The surface this nanobody covers is mostly a face of beta strands, edged by loops and a short helical stretch, where an exposed tryptophan lies near a serine, an arginine and a lysine. It belongs to a secretion system C-terminal sorting domain-containing protein from Bacteria candidate phyla. Every structure and outcome here is a prediction, and none rests on a binding measurement.

Target sequence: MPEVEQERGWDLGWLSFTNPTDGNLKVRYAYQRPTNLGIVGYDVQGRNCFSFHRRLSGQGTIGLDLTRLPEGVYLLRITEGDHQRIEKLVLLK

Starting nanobody: QVQLVESGGGLVQAGGSLRLSCAASGFISNAVDYAWYRQAPGKEREWVAAISASSGSTKYADSVKGRFTISRDNAKNTVYLQMNSLKPEDTAVYYCYVFGDDEYWGQGTQVTVSA

The predicted pose of the binder on its target:
């Protein structure tokens, strides 16, 4: 697993999201070919708090409404095709 | 309020080089990613390159891989796009983009590549 940067052979594109978020999580994507995107959020107890799955192509912005969730730290499991990673999300209202 | 100001655009012959800069004014404590986008006449704005604010890892659109390099200088709150081997197809307004707790866009700088 790359420690400093993404593998150069990974050609799906780029995904980023607002962090910290106020609960309106903005996810920006730029995929160069059709990509199955999964974003699953877990709280510190390991409970699944939200899931988002969509097949995307091209570029755009998606809004995920997390305003019902408590403030805190969440772990995001992000899946893009057959690549996976964990990102920390900080929710501050 | 964050303001992003691009500079370094201009007219260049095909095969030439330009270096774009994007200076941030205001407070940018929450940046997650920096990116460059571009918009050619009559086309939608498209992603070009991105660099992680924390790790410095870089990603590029296929159309610019091997020709463009994104980099940044944290001390100056500035992101750069080194554009080499320019083609007429690279002609566009180039926009700086910062993604943090919200999205922030610059006003754009024109790059024109003549045949």
């Amino acid at each position: 697993m790359p420690e400093v940067e993404q593998e150069r052979g990974w050609d799906l594109g780029w995904l980023s999201f607002t962090n910290p978020t106020d609960g309106n999580l903005k996810v920006r994507y730029a995929y160069q070919r059709p990509t199955n995107l999964g974003i699953v959020g877990y709280d510190v107890q390991g409970r699944n708090c939200f899931s988002f799955h969509r097949r995307l192509s091209g570029q755009g912005t998606i809004g995920l409404d997390l305003t019902r969730l408590p403030e805190g730290v969440y772990l995001l499991r992000i899946t893009e095709g057959d690549h996976q990673r964990i990102e920390k999300l900080v929710l501050l209202k | 309020q964050v303001q992003l100001v691009e500079s370094g655009g201009g007219l260049v012959q095909a095969g030439g080089s330009l270096r774009l800069s994007c200076a941030a004014s205001g407070f940018i404590s929450n940046a997650v990613d920096y990116a460059w986008y571009r918009q050619a006449p009559g086309k939608e704005r498209e992603w070009v390159a991105a660099i992680s604010a924390s790790s410095g890892s870089t990603k590029y659109a296929d159309s610019v891989k091997g020709r463009f390099t994104i980099s940044r200088d944290n001390a100056k709150n500035t992101v750069y796009l080194q554009m080499n081997s320019l083609k007429p197809e690279d002609t566009a307004v180039y926009y700086c983009y910062v993604f943090g707790d919200d999205e922030y866009w610059g006003q754009g700088t024109q790059v024109t590549v003549s045949a």

Residues are numbered sequentially along each chain, without an antibody numbering scheme. Every mutation is in the binder, and each mutant is built on the running best and compared with it. At first, that is the starting design.

Q: Asp33, in CDR1, hydrogen bonds to the target's Trp14 and Ser16 and rests against Trp14. What does Asp33Thr do?

A: Predicted affinity falls sharply, and the mutation is dropped. The model finds no reliable way to seat the mutant on the target. Threonine's neutral hydroxyl probably cannot stand in for a carboxylate, which is a strong hydrogen bond acceptor.

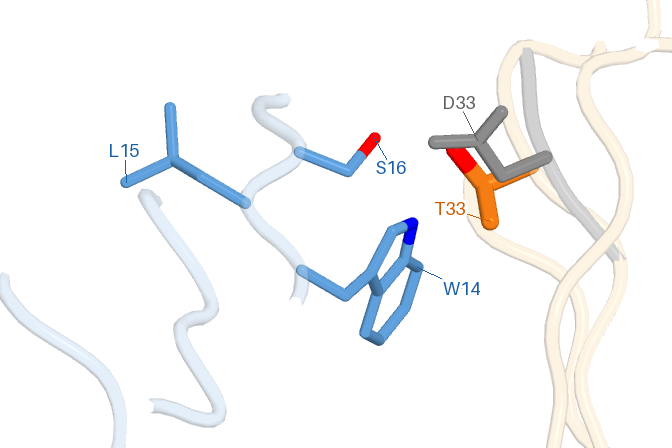
Asp33Thr overlaid on the earlier pose near target Trp14, Leu15 and Ser16, with the old side chain gray, the new one orange and target residues blue. The close-ups each come from a single predicted structure, whose polar contacts are dashed; the text follows the consensus of the predictions, so the two can differ.

Q: What if Asp33Gly removes the side chain that meets target Trp14 and Ser16?

A: The mutant is far less likely to bind, by the model, and has no dependable pose. Glycine offers no side chain for bonding or packing, and it may also loosen the loop.

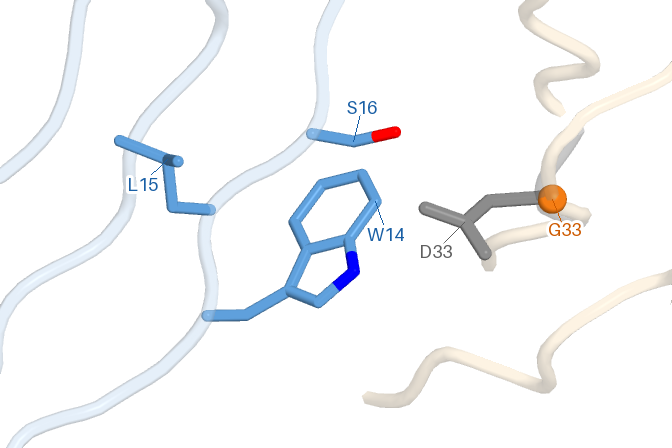
Asp33Gly overlaid on the earlier pose, with target Trp14, Leu15 and Ser16.

Q: Gly100, in CDR3, only grazes target Thr18. How does Gly100Trp fare?

A: Predicted affinity is essentially unchanged, so the running best stays. The tryptophan lies against target Pro20, and its backbone hydrogen bonds to that of target Asn19. Elsewhere, binder Tyr37 loses its hydrogen bond to target Arg28, so gain and loss may cancel.

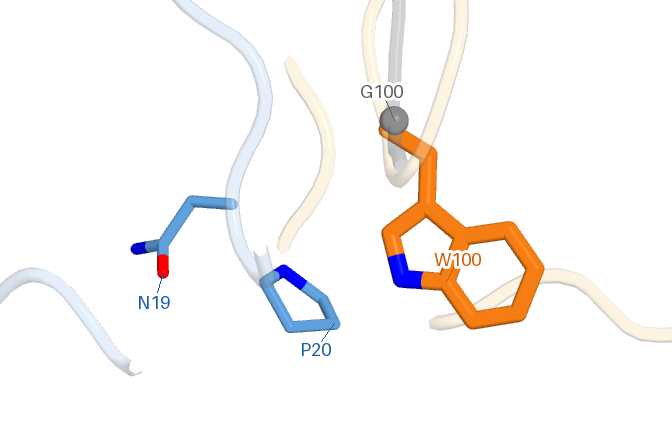
Gly100Trp with target Asn19 and Pro20.

Q: Asp33Ser puts a small hydroxyl where aspartate bonds to target Trp14 and Ser16. What follows?

A: A steep fall in predicted affinity follows, with no trustworthy placement of the binder. Serine lacks threonine's branch, so crowding by that branch is unlikely to be the common problem. The missing carboxylate is a better candidate.

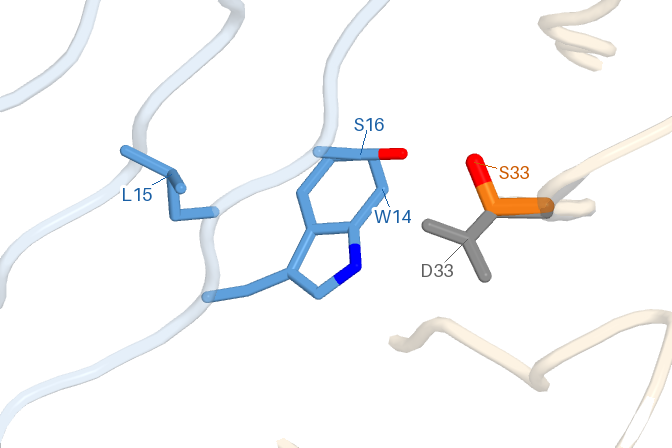
Asp33Ser overlaid on the earlier pose, with target Trp14, Leu15 and Ser16.

Q: Phe99, in CDR3, nestles against target Ser16, Phe17, Thr18, Lys26 and Arg28. What comes of adding a hydroxyl through Phe99Tyr?

A: Predicted affinity falls, and phenylalanine stays. Of those partners, tyrosine keeps only Arg28. Binder Lys59 gains a hydrogen bond to the backbone of target Gly13, but binder Ala35 and Tyr37 leave target Trp14, and Tyr37 loses its bond to Arg28. The site seems to suit a nonpolar ring, and accommodating the hydroxyl may shift the whole binder.

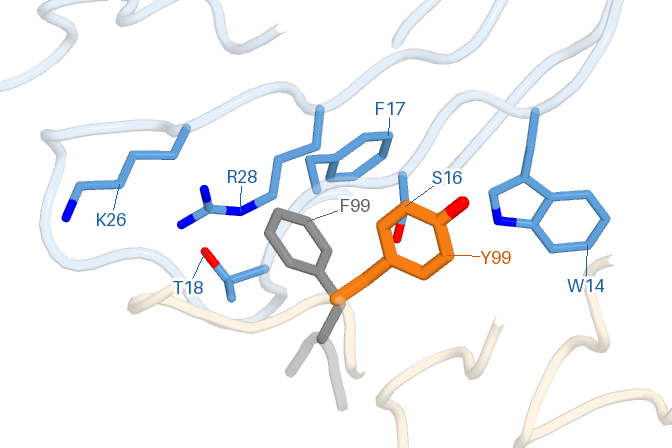
Phe99Tyr with target Trp14, Ser16, Phe17, Thr18, Lys26 and Arg28.

Q: Asp33Asn keeps the shape of the residue facing target Trp14 and Ser16 but removes its charge. How does the model respond?

A: It rates the mutant much less likely to bind and cannot settle on a pose. Asparagine swaps an accepting oxygen for a donating amide nitrogen. Along with the other substitutions here, this suggests that the charged acceptor matters, and that similar size is not enough.

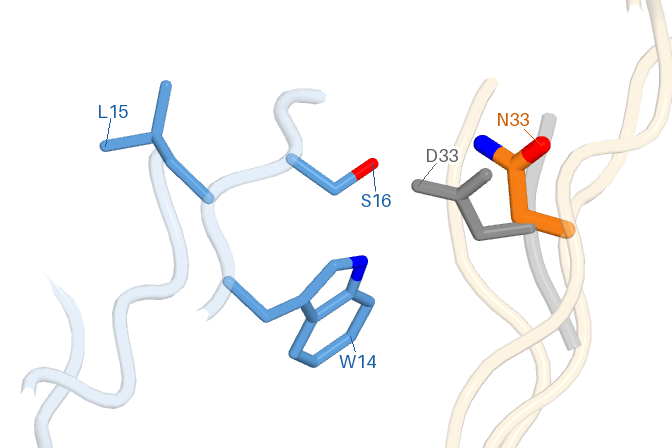
Asp33Asn overlaid on the earlier pose, with target Trp14, Leu15 and Ser16.

Q: Lys59, in CDR2, lies against target Trp14 and near the like charge of target Arg85. What happens when Lys59Asp reverses its charge?

A: Predicted affinity drops steeply, and no credible complex emerges. Any relief of repulsion appears to be outweighed. Lysine's long hydrocarbon stem can lie along a tryptophan ring, whereas aspartate is short and brings negative charge close to that ring.

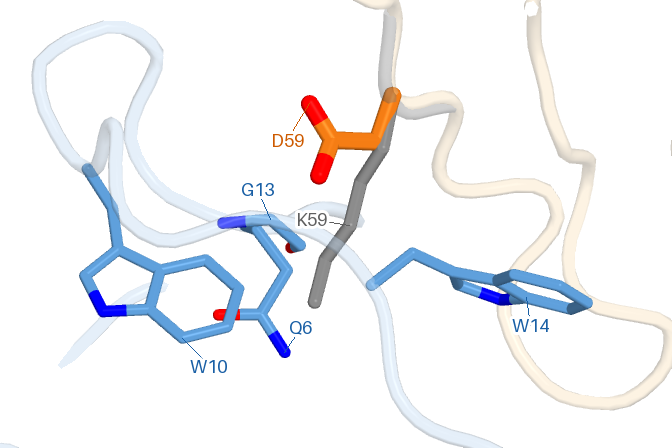
Lys59Asp overlaid on the earlier pose, with target Gln6, Trp10, Gly13 and Trp14.

Q: Phe99 sits among target Ser16, Phe17 and Thr18 and the positively charged Lys26 and Arg28. What does Phe99Glu bring?

A: By the model, binding becomes far less likely, and the binder's position is left uncertain. Glutamate could in principle pair with those charges, but it gives up the ring's broad surface. As with tyrosine, polarity seems poorly suited to this spot.

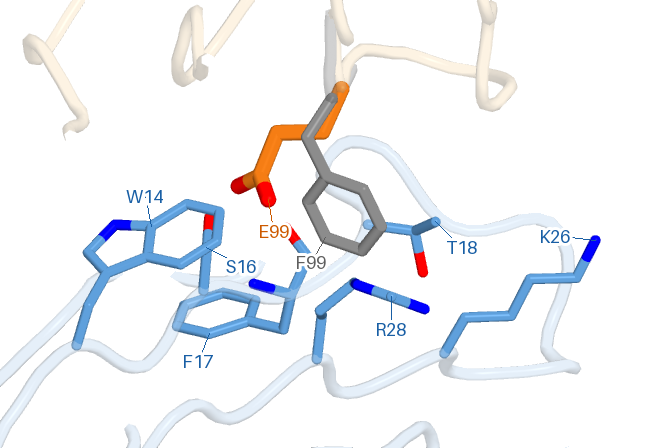
Phe99Glu overlaid on the earlier pose, with target Trp14, Ser16, Phe17, Thr18, Lys26 and Arg28.

Q: Glu103, in CDR3, forms a salt bridge with target Arg28. What is the effect of Glu103Trp?

A: The fall in predicted affinity is large, and no convincing pose remains. Tryptophan can stack against arginine, but it cannot balance the charge, and its bulk may be hard to fit.

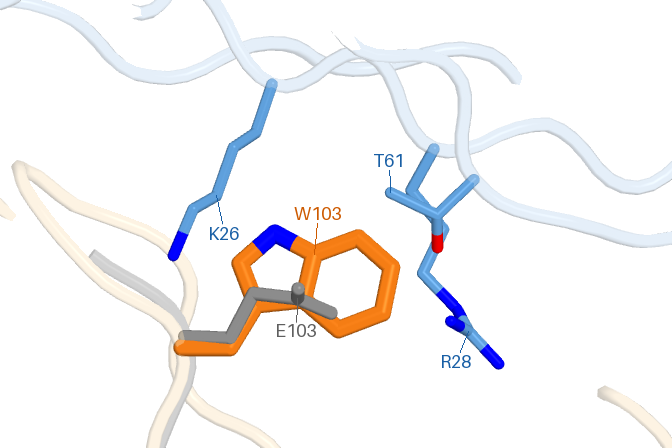
Glu103Trp overlaid on the earlier pose, with target Lys26, Arg28 and Thr61.

Q: Ser55, in CDR2, has no lasting contact with the target. Where does Ser55Thr leave the design?

A: Predicted affinity rises, and this mutant becomes the running best. Threonine makes no lasting contact either, so the contacts do not explain the gain.

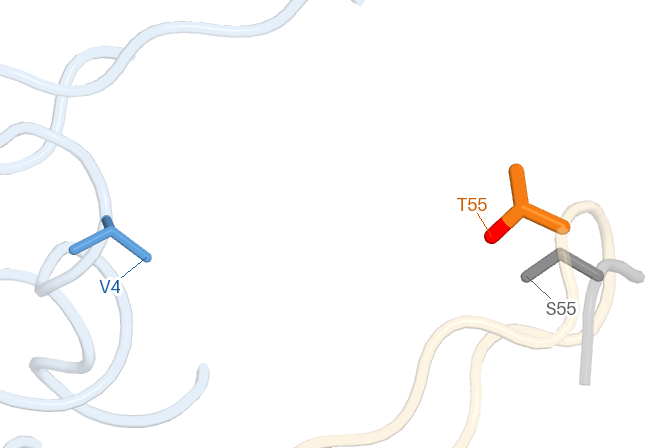
Ser55Thr with target Val4.

Q: With Thr55 in place, Glu103 forms salt bridges with target Lys26 and Arg28. What does Glu103Tyr do?

A: The mutant is much less likely to bind, by the model, which cannot place it with confidence. Tyrosine and tryptophan are both bulky and uncharged, so their shared result suggests that this positive patch prefers an acidic partner.

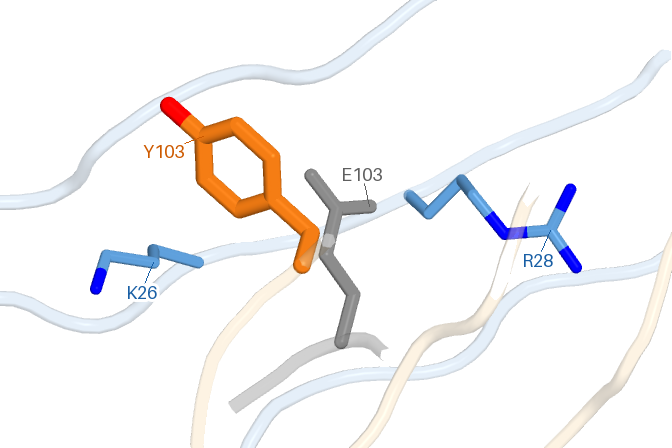
Glu103Tyr with target Lys26 and Arg28.

Q: In this running best, Asp33 both hydrogen bonds to and presses against target Trp14 and Ser16. How does Asp33Asn fare on this background?

A: Predicted affinity again falls a long way, with no reliable pose. Thr55 apparently does not make up for the lost carboxylate.

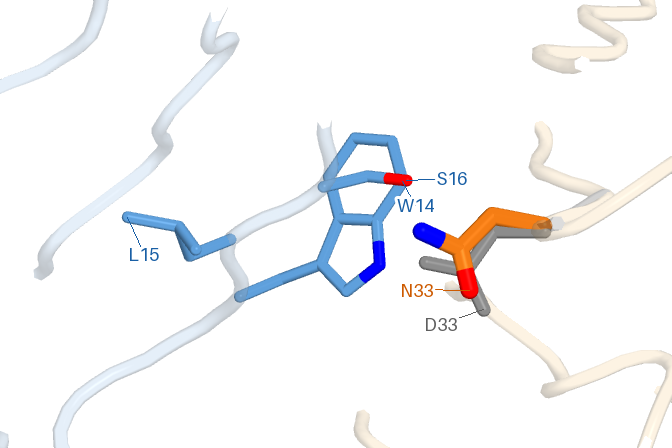
Asp33Asn overlaid on the earlier pose, with target Trp14, Leu15 and Ser16.

Q: Val32, in CDR1, rests on target Asn19. What happens when Val32Ile adds a carbon?

A: The mutant is more likely to bind, by the model, so Ile32 joins Thr55 in the running best. Isoleucine only brushes target Ser16, Phe17, Thr18 and Asn19, and a salt bridge between binder Lys65 and target Asp11 is lost. The longer side chain may fit this edge better, but the contacts give no clear explanation.

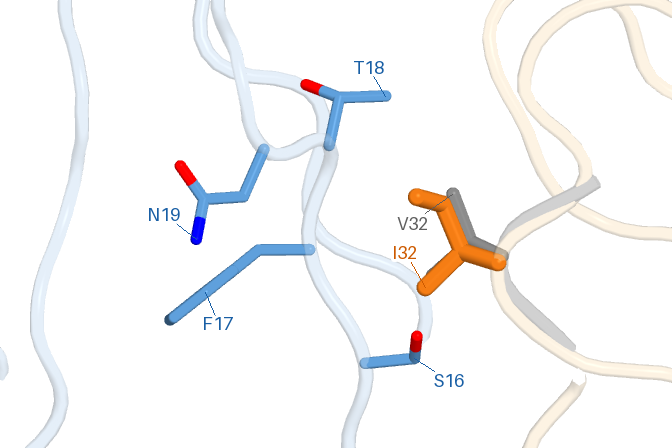
Val32Ile, with the old binder overlaid on the new pose, beside target Ser16, Phe17, Thr18 and Asn19.

Q: Ser29, also in CDR1, makes no persistent contact with the target. What comes of Ser29Lys?

A: Up goes the predicted affinity, and Lys29 is carried forward with Ile32 and Thr55. The lysine has no persistent contact of its own, but the interface rearranges. Binder Tyr37 now meets target Ala30, binder Trp47 meets target Gln32, and binder Lys59 hydrogen bonds to the backbone of target Gly13. Meanwhile, binder Ala35, Tyr37 and Tyr97 come away from target Trp14. The benefit is probably indirect, perhaps through a change in how the binder sits.

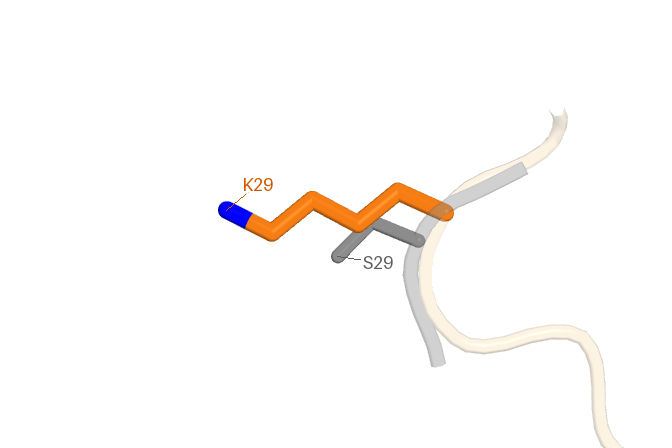
Ser29Lys, with no target residue close enough to be drawn.

Q: Ala50, in CDR2, touches target Trp14. How does the larger side chain of Ala50Leu affect the design?

A: Predicted affinity falls, so alanine is kept. Leucine still touches Trp14, but binder Tyr37 loses target Ala30, binder Phe99 loses target Thr18, and binder Glu103 stops packing against target Lys26. The extra bulk may act as a wedge that disturbs contacts some distance away.

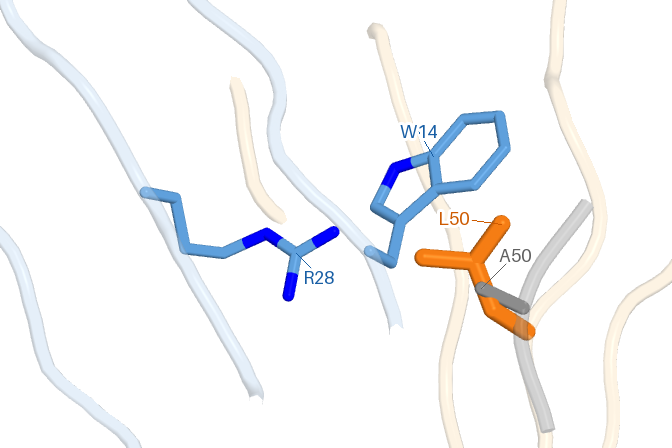
Ala50Leu with target Trp14 and Arg28.

Q: Tyr97, at the base of CDR3, lies against target Arg28 and hydrogen bonds to it. What does Tyr97Val do?

A: The model finds binding far less likely and offers no firm pose. Valine has neither a ring to lay against the arginine nor a hydroxyl to bond with it. Either loss could matter, and this mutant does not separate them.

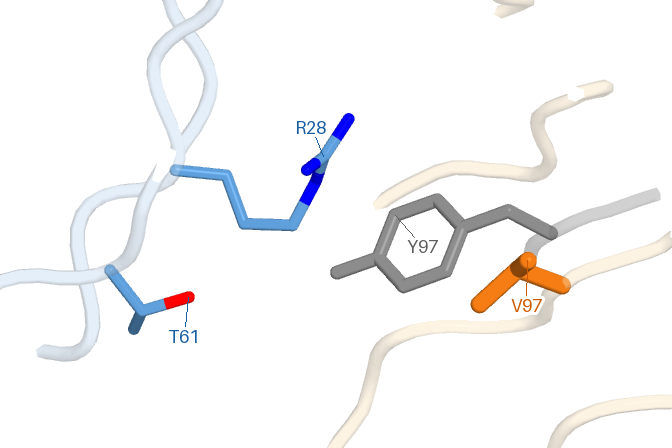
Tyr97Val overlaid on the earlier pose, with target Arg28 and Thr61.

Q: With Lys29, Ile32 and Thr55 present, Asp33 still bonds to target Trp14 and Ser16 and leans on Trp14. What does Asp33Gly do now?

A: Predicted affinity falls heavily, and the pose is again undetermined. The dependence on aspartate seems to persist despite the gains made elsewhere.

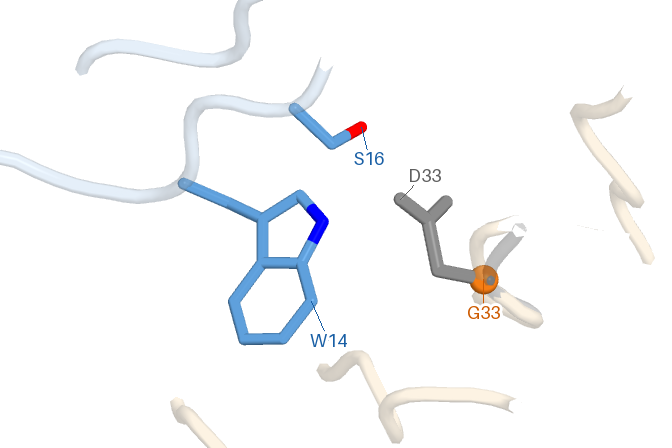
Asp33Gly overlaid on the earlier pose, with target Trp14 and Ser16.

The best design overall carries Ser29Lys, Val32Ile and Ser55Thr. Its predicted affinity is far above that of the starting nanobody, and the model is confident of its interface.

Final sequence: QVQLVESGGGLVQAGGSLRLSCAASGFIKNAIDYAWYRQAPGKEREWVAAISASTGSTKYADSVKGRFTISRDNAKNTVYLQMNSLKPEDTAVYYCYVFGDDEYWGQGTQVTVSA

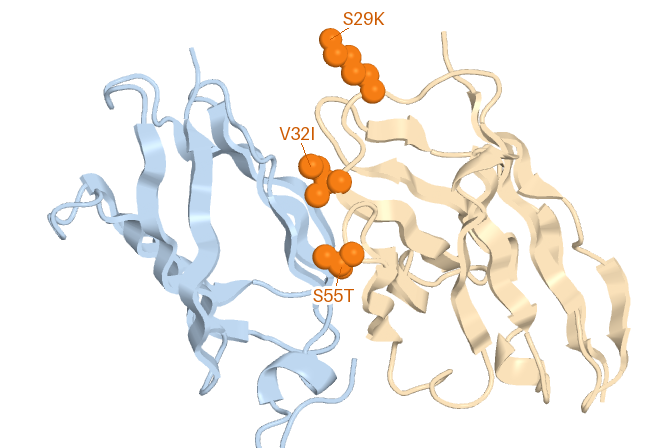
The whole final complex, with the target pale blue, the binder pale orange and the side chains that differ from the start as orange spheres.

In this complex, binder Ile32 rests on target Thr18, and the salt bridge from binder Lys65 to target Asp11 is present again. The interface centres on target Trp14 with Ser16, and on the positive patch of target Lys26 and Arg28.

Around Trp14, the predictions favor aspartate at binder position 33 for hydrogen bonding, a small alanine at 50 and a long lysine at 59. At the positive patch, they favor a nonpolar phenylalanine ring at binder position 99, tyrosine at 97 against Arg28, and glutamate at 103 to pair with the charges. Binder framework residues Tyr37 and Trp47 also cover this face, though no mutant tests them.

The predictions argue against removing the acid at 33 or 103, adding polarity at 99, enlarging 50 to leucine, shrinking 97 to valine or putting aspartate at 59. Tryptophan at 100 is tolerated without predicted benefit. What they favor is keeping the central contacts intact and varying the periphery, where Lys29, Ile32 and Thr55 each raise predicted affinity with little or no direct contact.